The target is a DUF6504 domain-containing protein from an Anaerolineae bacterium, and the sequence used may represent just one domain of it.

Target sequence: MTDIEYFNDPIALMVTINAMGEVSPRQFDWRDQQYTIVSVGRQWQTEDGRHVLVEIPNGDRFELHLDRADLRWRIIKAWRTLAAV

The starting design is a minibinder of 92 residues: GYTVLYLRARAKVPNPPKPGSEIIGEFPVTVSVDEGNGAEVDLMKPVENEREMFRALREAAEIVKKLAGLPEDETVTFPVESLTPEEAAALQ

A model of the two together, with the target as the first chain:
Amino acid sequence: MTDIEYFNDPIALMVTINAMGEVSPRQFDWRDQQYTIVSVGRQWQTEDGRHVLVEIPNGDRFELHLDRADLRWRIIKAWRTLAAV
Amino acid sequence: GYTVLYLRARAKVPNPPKPGSEIIGEFPVTVSVDEGNGAEVDLMKPVENEREMFRALREAAEIVKKLAGLPEDETVTFPVESLTPEEAAALQ
Repeated sequence: MTDIEYFNDPIALMVTINAMGEVSPRQFDWRDQQYTIVSVGRQWQTEDGRHVLVEIPNGDRFELHLDRADLRWRIIKAWRTLAAV
Repeated sequence: GYTVLYLRARAKVPNPPKPGSEIIGEFPVTVSVDEGNGAEVDLMKPVENEREMFRALREAAEIVKKLAGLPEDETVTFPVESLTPEEAAALQ
């Protein structure tokens, strides 16, 4: 079961820059938890900035937003699997 | 107005760079070296938009590799913060 949650939380982001100069999100800290990104999915632009879909090892996904006005990264949406008993 | 991109990068190298501060381009760069082979590089760069931010990130990667003695083809990872000018001044 995947629950969809909405946010507007600032995050601390680590990025990777490879030999070709490509910038990729690598890790973010959110609500005192550290998340390692294993896959970067779709990216798109809006009037409000850049949106990036990312996936962590357990399959949960997050939508990151780079705000056009302040150039800060935020989590705005999450698709997290509810814990099973 | 503008945003200040603040980066703190750490690298492990056999011959760490000399510690110190200098201006590269228009912005100060500070290098700190620990007892091991680690070097920490602090950079601040004003940017006005996403394109400038991404260019600054690529430039920061080159500065870090050069100062830390890393190969040009090394992949680097560092934290990224965007600060107001007031917040950046408070770190100085």

The site consists mostly of β-strands. The target's strand from Leu13 to Asn18 pairs with the binder's fifth strand, while the binder's first helix lies across the target's Ile17, Gly21, Val23 and Leu66 and reaches its Gln45 and Arg50. The target's Asp70 to Trp73 complete the site. All structures and binding changes described here are computational predictions, not experimental observations.

## Step 1: Pro28Ser and Ser82Thr

With the replacements Pro28Ser and Ser82Thr, the binder is predicted to bind the target more strongly than the starting design does. Position 28, in the binder's third strand, has no persistent target contact before or after. Thr82, in the fifth strand, does what serine did: it rests on the target's Leu71 and hydrogen-bonds to that residue's backbone, while its own backbone bonds to the target's Arg72.

The contacts therefore do not explain the gain. Both replacements may suit a strand better, since proline lacks a backbone NH and threonine favors extended conformations, but their effects cannot be separated. Both are carried forward in the best design so far.

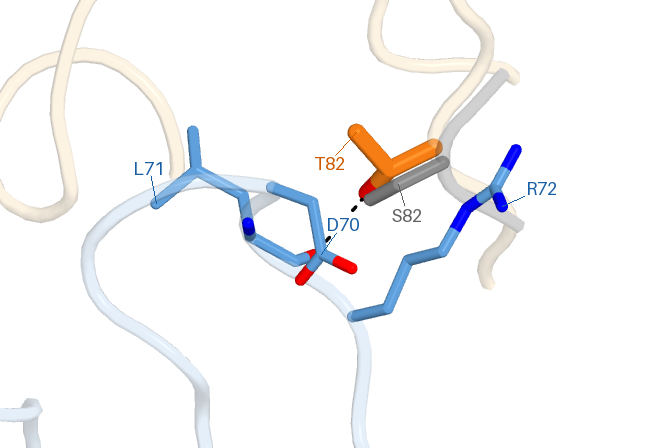
Ser82Thr beside the target's Asp70, Leu71 and Arg72, with the old side chain gray, the new one orange and target residues blue. Only one of the repeated predictions is pictured each time, with dashes for its possible hydrogen bonds; the text goes by what most predictions agree on, which may be fewer bonds.

## Step 2: Met53Gln

The Met53Gln variant is expected to be about as able to bind as the best design so far. Methionine, in the first helix, lies against the target's Leu66 and Leu71. Glutamine gives up Leu66 but stays on Leu71 and hydrogen-bonds to its backbone, so a polar contact plausibly offsets a nonpolar one. Elsewhere, the binder's Phe78 loses side-chain contact with the target's Val15. Methionine is retained.

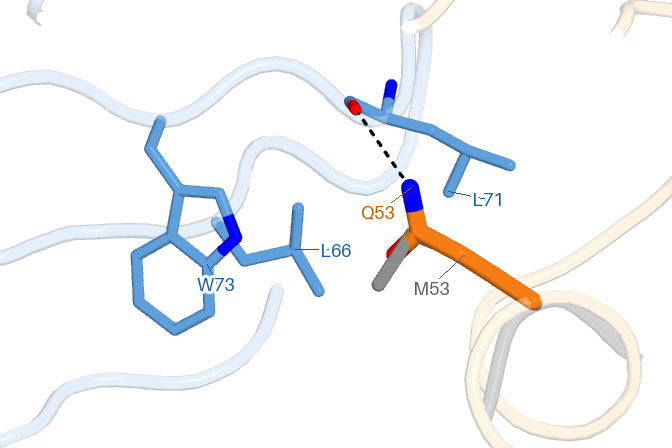
Met53Gln with the target's Leu66, Leu71 and Trp73.

## Step 3: Glu50Ser and Glu74Ala

Relative to the best design so far, Glu50Ser with Glu74Ala seems, in the model, to strongly disfavor complex formation. The binder's Glu50, in the first helix, forms a salt bridge with the target's Arg50, hydrogen-bonds to its Gln45 and lies along its Arg50 and Leu66. Serine, short and uncharged, only grazes the target's Leu66 and Leu71, and the binder's Met53 also loses its hold on Leu71.

Loop position 74 is peripheral with either side chain. The lost glutamate network is thus the likelier cause, although the pairing prevents proof. Neither replacement is kept.

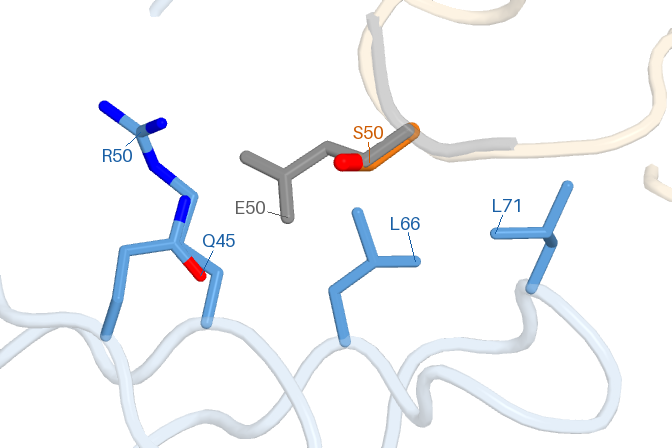
Glu50Ser with the target's Gln45, Arg50, Leu66 and Leu71.

## Step 4: Glu48Arg

Should Glu48Arg be made, recognition of the target is predicted to continue essentially unaltered. Both side chains at this loop position merely brush the target's Leu71, and neither has a charged partner on the target, which probably explains why reversing the charge matters so little. Glutamate stays.

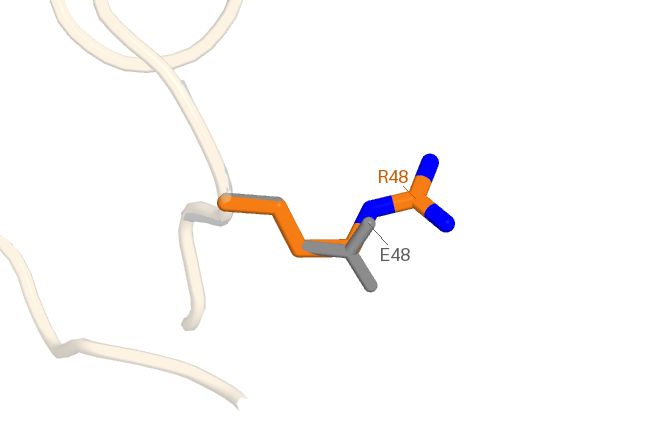
Glu48Arg, with no target residue near enough to be drawn.

## Step 5: Ala61Phe

If Ala61Phe is introduced, the binder is expected to bind far less strongly. Alanine, in the first helix, sits against the target's Ile17. Phenylalanine touches the same residue, but the binder shifts on the target, and its Leu57 and Phe78 come away from the target's Val23 and Val15, respectively. The ring appears too large for the space where the helix meets the target, so alanine remains.

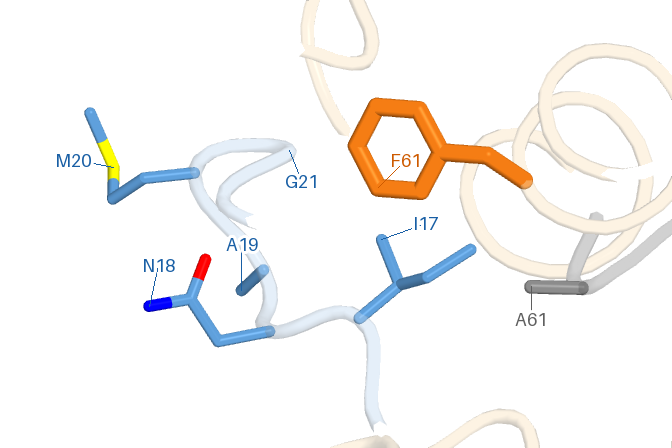
Ala61Phe beside the target's stretch from Ile17 to Gly21.

## Step 6: Phe54Gly and Arg58Met

The variant carrying Phe54Gly and Arg58Met is predicted to bind about as well as the best design so far. Both positions lie in the first helix. Glycine abandons the contacts of phenylalanine with the target's Val23 and Leu66, while methionine covers the target's Gly21 as arginine did. The binder's Val80 gains contact with the target's Trp73.

Removing a whole aromatic ring costs surprisingly little, either because it contributes little or because other changes compensate. The pair is not adopted.

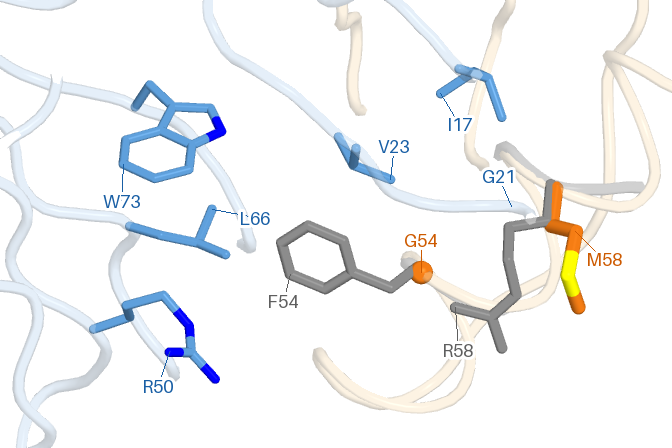
Phe54Gly and Arg58Met with target residues including Gly21, Val23 and Leu66.

## Step 7: Leu5His and Asn49Ile

Together, Leu5His and Asn49Ile are computed to strongly disfavor the complex, and no reliable binding arrangement emerges. Leu5, in the binder's first strand, ordinarily rests on the target's Asp70 and Leu71, whereas Asn49, in a loop, scarcely reaches Leu71. A polar imidazole may be a poor partner for the target's leucine, but a hydrophobic residue at 49 could also disturb the approach to the binder's helix. Both are discarded.

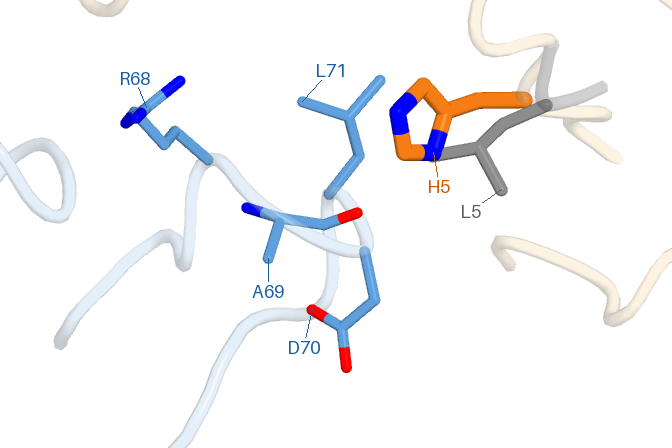
Leu5His near the target's Arg68, Ala69, Asp70 and Leu71.

## Step 8: Val80Tyr

With Val80Tyr, predicted recognition deteriorates sharply. Valine, in the fifth strand, pairs through its backbone with the target's Leu13 and nestles against its Val15. Tyrosine preserves both interactions, adds packing with the target's Leu13 and Trp73, and hydrogen-bonds to Trp73.

However, the binder's Leu5 loses the target's Asp70 and Leu71, and the binder's Thr3 now touches Leu71 instead. The larger ring seems to win local contacts at the expense of the neighboring fit. Valine is retained.

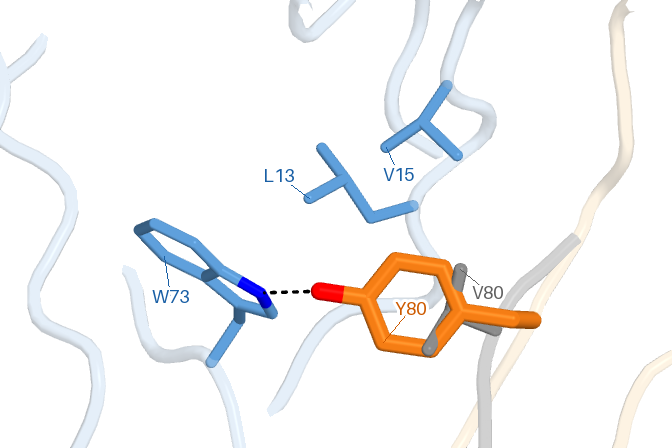
Val80Tyr with the target's Leu13, Val15 and Trp73.

## Step 9: Arg58Tyr and Ala61Leu

If the first helix receives Arg58Tyr and Ala61Leu, the binder is predicted to bind much less strongly. Position 58 still meets the target's Gly21 and position 61 its Ile17, so the contacts alone offer no explanation. Crowding at 61 would agree with step 5, though tyrosine may share the responsibility. Neither is carried forward.

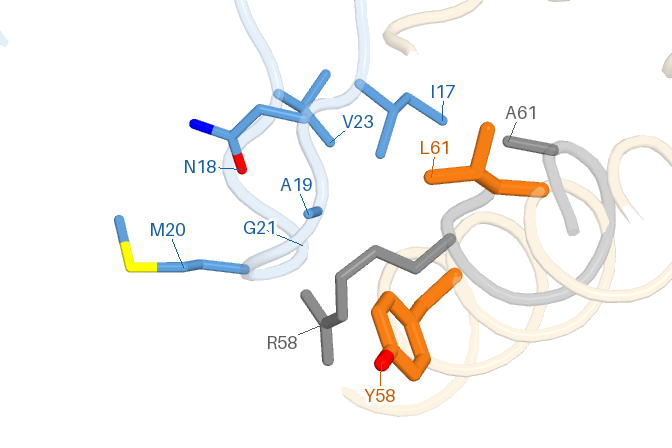
Arg58Tyr and Ala61Leu with target residues including Ile17, Gly21 and Val23.

## Step 10: Leu5Asn and Asn49Leu

The variant with Leu5Asn and Asn49Leu is expected to be far less able to bind, and the model cannot place it on the target with confidence. As in step 7, a polar residue replaces the leucine that meets the target's Asp70 and Leu71, while loop position 49 becomes hydrophobic. Losing the nonpolar contact is a plausible cause, but the two effects remain entangled. The pair is set aside.

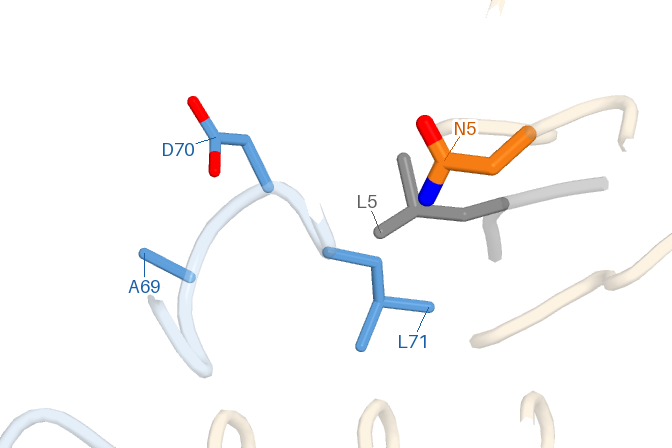
Leu5Asn beside the target's Ala69, Asp70 and Leu71.

## Step 11: Arg58Met

On its own, Arg58Met seems to leave predicted complex formation unaffected. Methionine lies over the target's Gly21 much as arginine does, suggesting that a flexible chain suffices here without a positive charge. The result also implies that methionine was not masking a large penalty from Phe54Gly in step 6. Arginine stays.

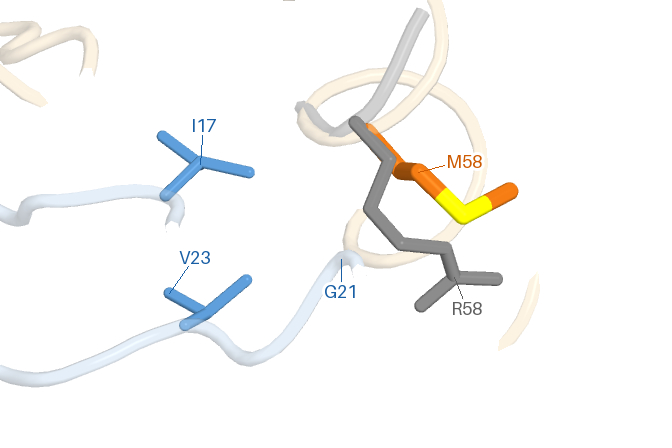
Arg58Met with the target's Ile17, Gly21 and Val23.

## Step 12: Asp73Trp and Val76Gln

Should Asp73Trp and Val76Gln be made, recognition is expected to deteriorate severely, with no dependable model of the complex. The binder's Asp73, in a loop, only skims the target's Ala19, but its Val76 joins the strand pairing through a backbone hydrogen bond with the target's Ile17. Glutamine could form that bond too, yet it is more polar and less inclined to form strands. That difference, or the bulky tryptophan, may unsettle this end of the pairing. Neither is kept.

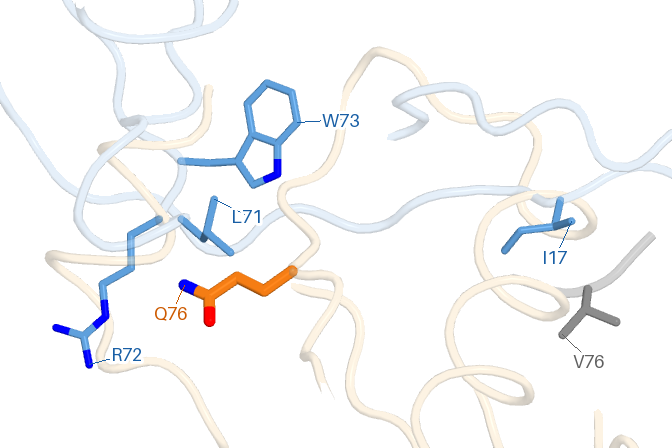
Val76Gln, laid onto the earlier design's pose, with the target's Ile17, Leu71, Arg72 and Trp73.

## Step 13: Leu57Glu

If Leu57Glu is introduced, the binder is predicted to bind far less strongly, and its position on the target becomes uncertain. Leucine projects from the first helix onto the target's Val23. Glutamate would put a charge against this nonpolar surface, probably shedding water without gaining a compensating partner. Leucine remains.

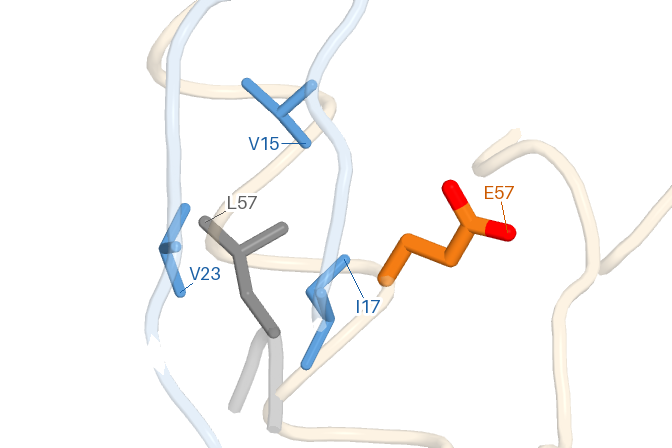
Leu57Glu, superimposed on the earlier design's pose, with the target's Val15, Ile17 and Val23.

## Step 14: Glu74Phe and Phe78Ser

The variant combining Glu74Phe and Phe78Ser is predicted to be much less able to bind, and it yields no convincing complex. The binder's Phe78 pairs through its backbone with the target's Val15 and covers both Val15 and Ile17 with its ring. Serine would leave these nonpolar side chains poorly covered. This seems the likelier cause, since Glu74 hardly reaches the target's Ile17, but a new aromatic ring in that loop may also matter. Both are discarded.

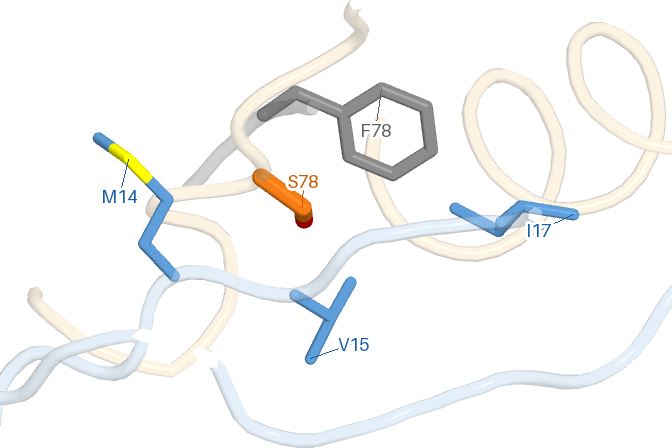
Phe78Ser, placed on the earlier design's pose, with the target's Met14, Val15 and Ile17.

## Step 15: Glu50Gln and Glu87Trp

Relative to the best design so far, Glu50Gln with Glu87Trp is computed to strongly disfavor complex formation. The binder's Gln50 retains the hydrogen bond to the target's Gln45 but loses the salt bridge with its Arg50 and the packing against Arg50 and Leu66. In the second helix, Trp87 makes no lasting target contact, whereas glutamate paired with the target's Arg72.

Charge pairing with these arginines appears valuable, though the loss cannot be divided between them. Both glutamates stay.

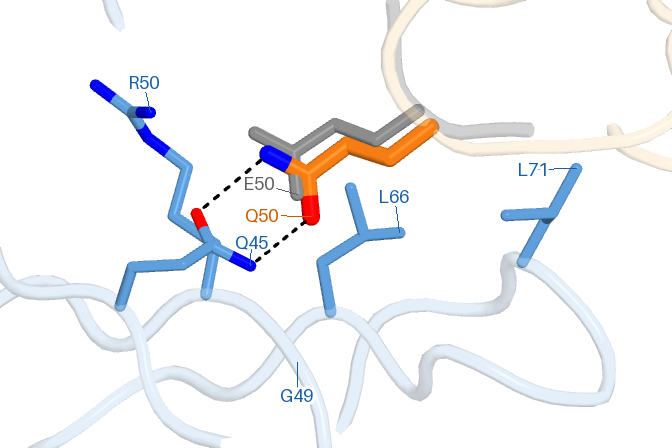
Glu50Gln with target residues including Gln45, Arg50 and Leu66.

## Step 16: Pro79Asp

Should Pro79Asp be made, predicted recognition improves. Both residues only graze the target's Leu13 and Met14, and the binder's Leu57 and Phe78 actually lose packing with the target's Val23 and Val15, respectively, so new contacts do not account for the gain.

Position 79 lies within the pairing strand, where replacing proline restores a backbone NH and may allow a more regular sheet. The replacement joins those of step 1 in the best design so far.

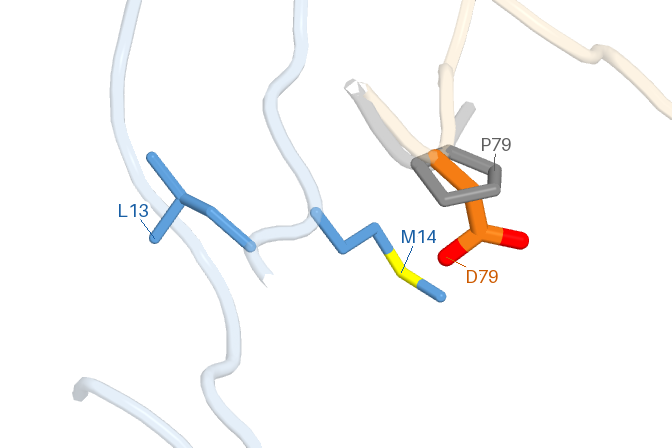
Pro79Asp beside the target's Leu13 and Met14.

## Step 17: Glu48Asp

With Glu48Asp, the binder is expected to bind about as strongly as the new best design so far. The shorter acid remains at the fringe of the target's Leu71. As in step 4, this loop position seems too peripheral for its side chain to matter, and glutamate is retained.

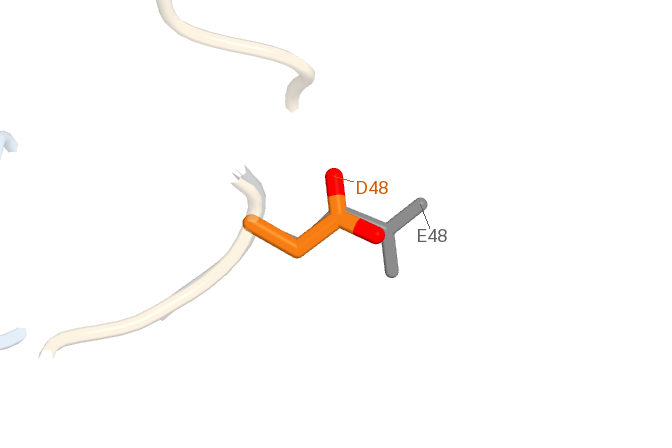
Glu48Asp, with no target residue close enough to be shown.

## Step 18: Leu5Ile and Glu50Arg

The variant with Leu5Ile and Glu50Arg is predicted to be less able to bind. Isoleucine preserves the contacts with the target's Asp70 and Leu71. The binder's new arginine still hydrogen-bonds to the target's Gln45 and touches its Leu66, but a like charge now stands in place of the salt bridge to the target's Arg50. The binder's Val80 also loses packing with the target's Leu13, and its Thr82 the bond to the target's Arg72.

The charge reversal is the more plausible cause, although it is not tested alone. Neither replacement is adopted.

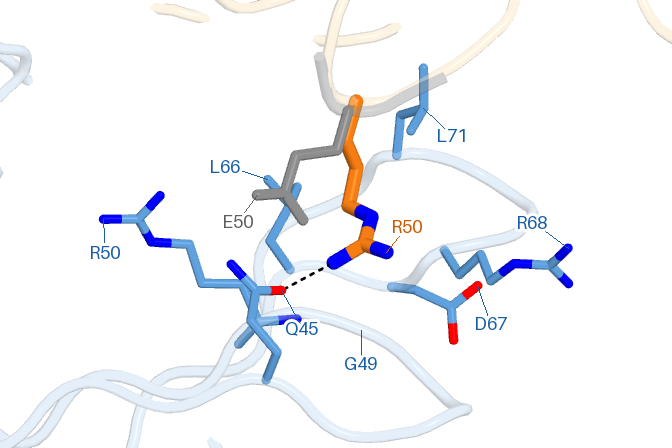
The binder's Glu50Arg with target residues including Gln45, Arg50 and Leu66.

## Step 19: Phe78Val

In the model, Phe78Val seems to leave complex formation unaffected. Valine keeps both the backbone hydrogen bond with the target's Val15 and the packing on its Ile17, although the binder's Thr77 slips off the target's Thr16. Read alongside step 14, this suggests that a nonpolar, strand-forming residue is enough and that the ring is optional. Phenylalanine stays.

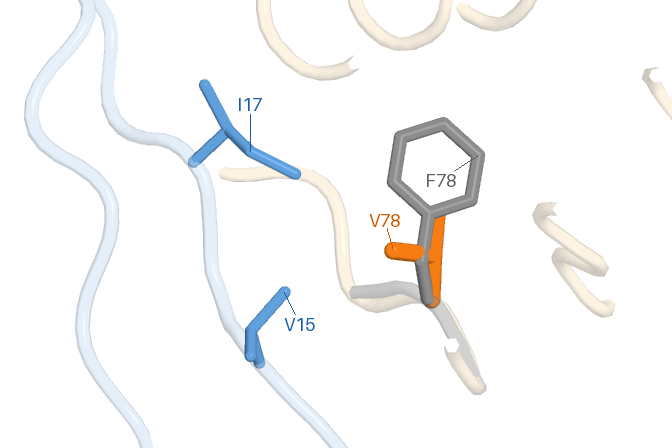
Phe78Val with the target's Val15 and Ile17.

## The resulting design

The best design overall carries Pro28Ser, Pro79Asp and Ser82Thr. It is predicted to bind far better than the starting design, with a confidently modelled interface.

Final sequence: GYTVLYLRARAKVPNPPKPGSEIIGEFSVTVSVDEGNGAEVDLMKPVENEREMFRALREAAEIVKKLAGLPEDETVTFDVETLTPEEAAALQ

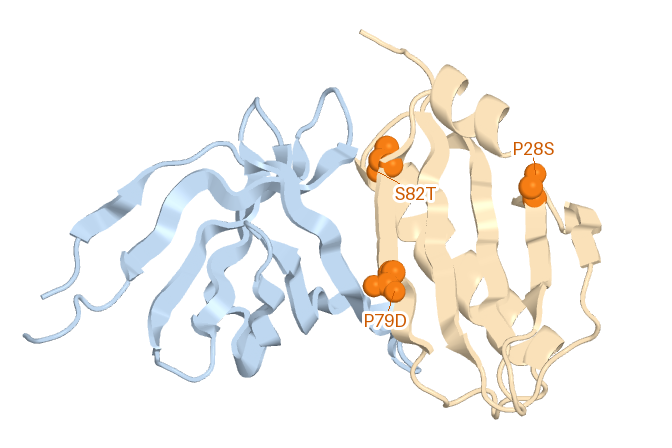
The whole final complex, with the target pale blue, the binder pale orange and the side chains that differ from the start as orange spheres.

## What the target wants from a binder

The predictions favor a regular strand in which binder positions 76, 78 and 80 pair with the target's Ile17, Val15 and Leu13. Nonpolar side chains suit it: valine at 76 and 80, and phenylalanine or valine at 78. Aspartate is preferred to proline at 79, and threonine at 82 preserves the bonds to the target's Leu71 and Arg72.

Around this strand, the predictions favor leucine at binder position 57, facing the target's Val23, and a small residue at 61, against its Ile17. Evidence from paired replacements also supports an aliphatic residue at 5 and glutamate at 50, opposite the target's Arg50, and more tentatively glutamate at 87, opposite its Arg72. Binder positions 48, 53, 54 and 58 tolerate some variation.

The changes to avoid are a charge at 57, bulk at 61 or 80 and, probably, polar residues at 5, 76 or 78 and loss of the negative charge at 50. On this surface, predicted binding appears to depend more on a well-formed strand and a close fit than on added contacts.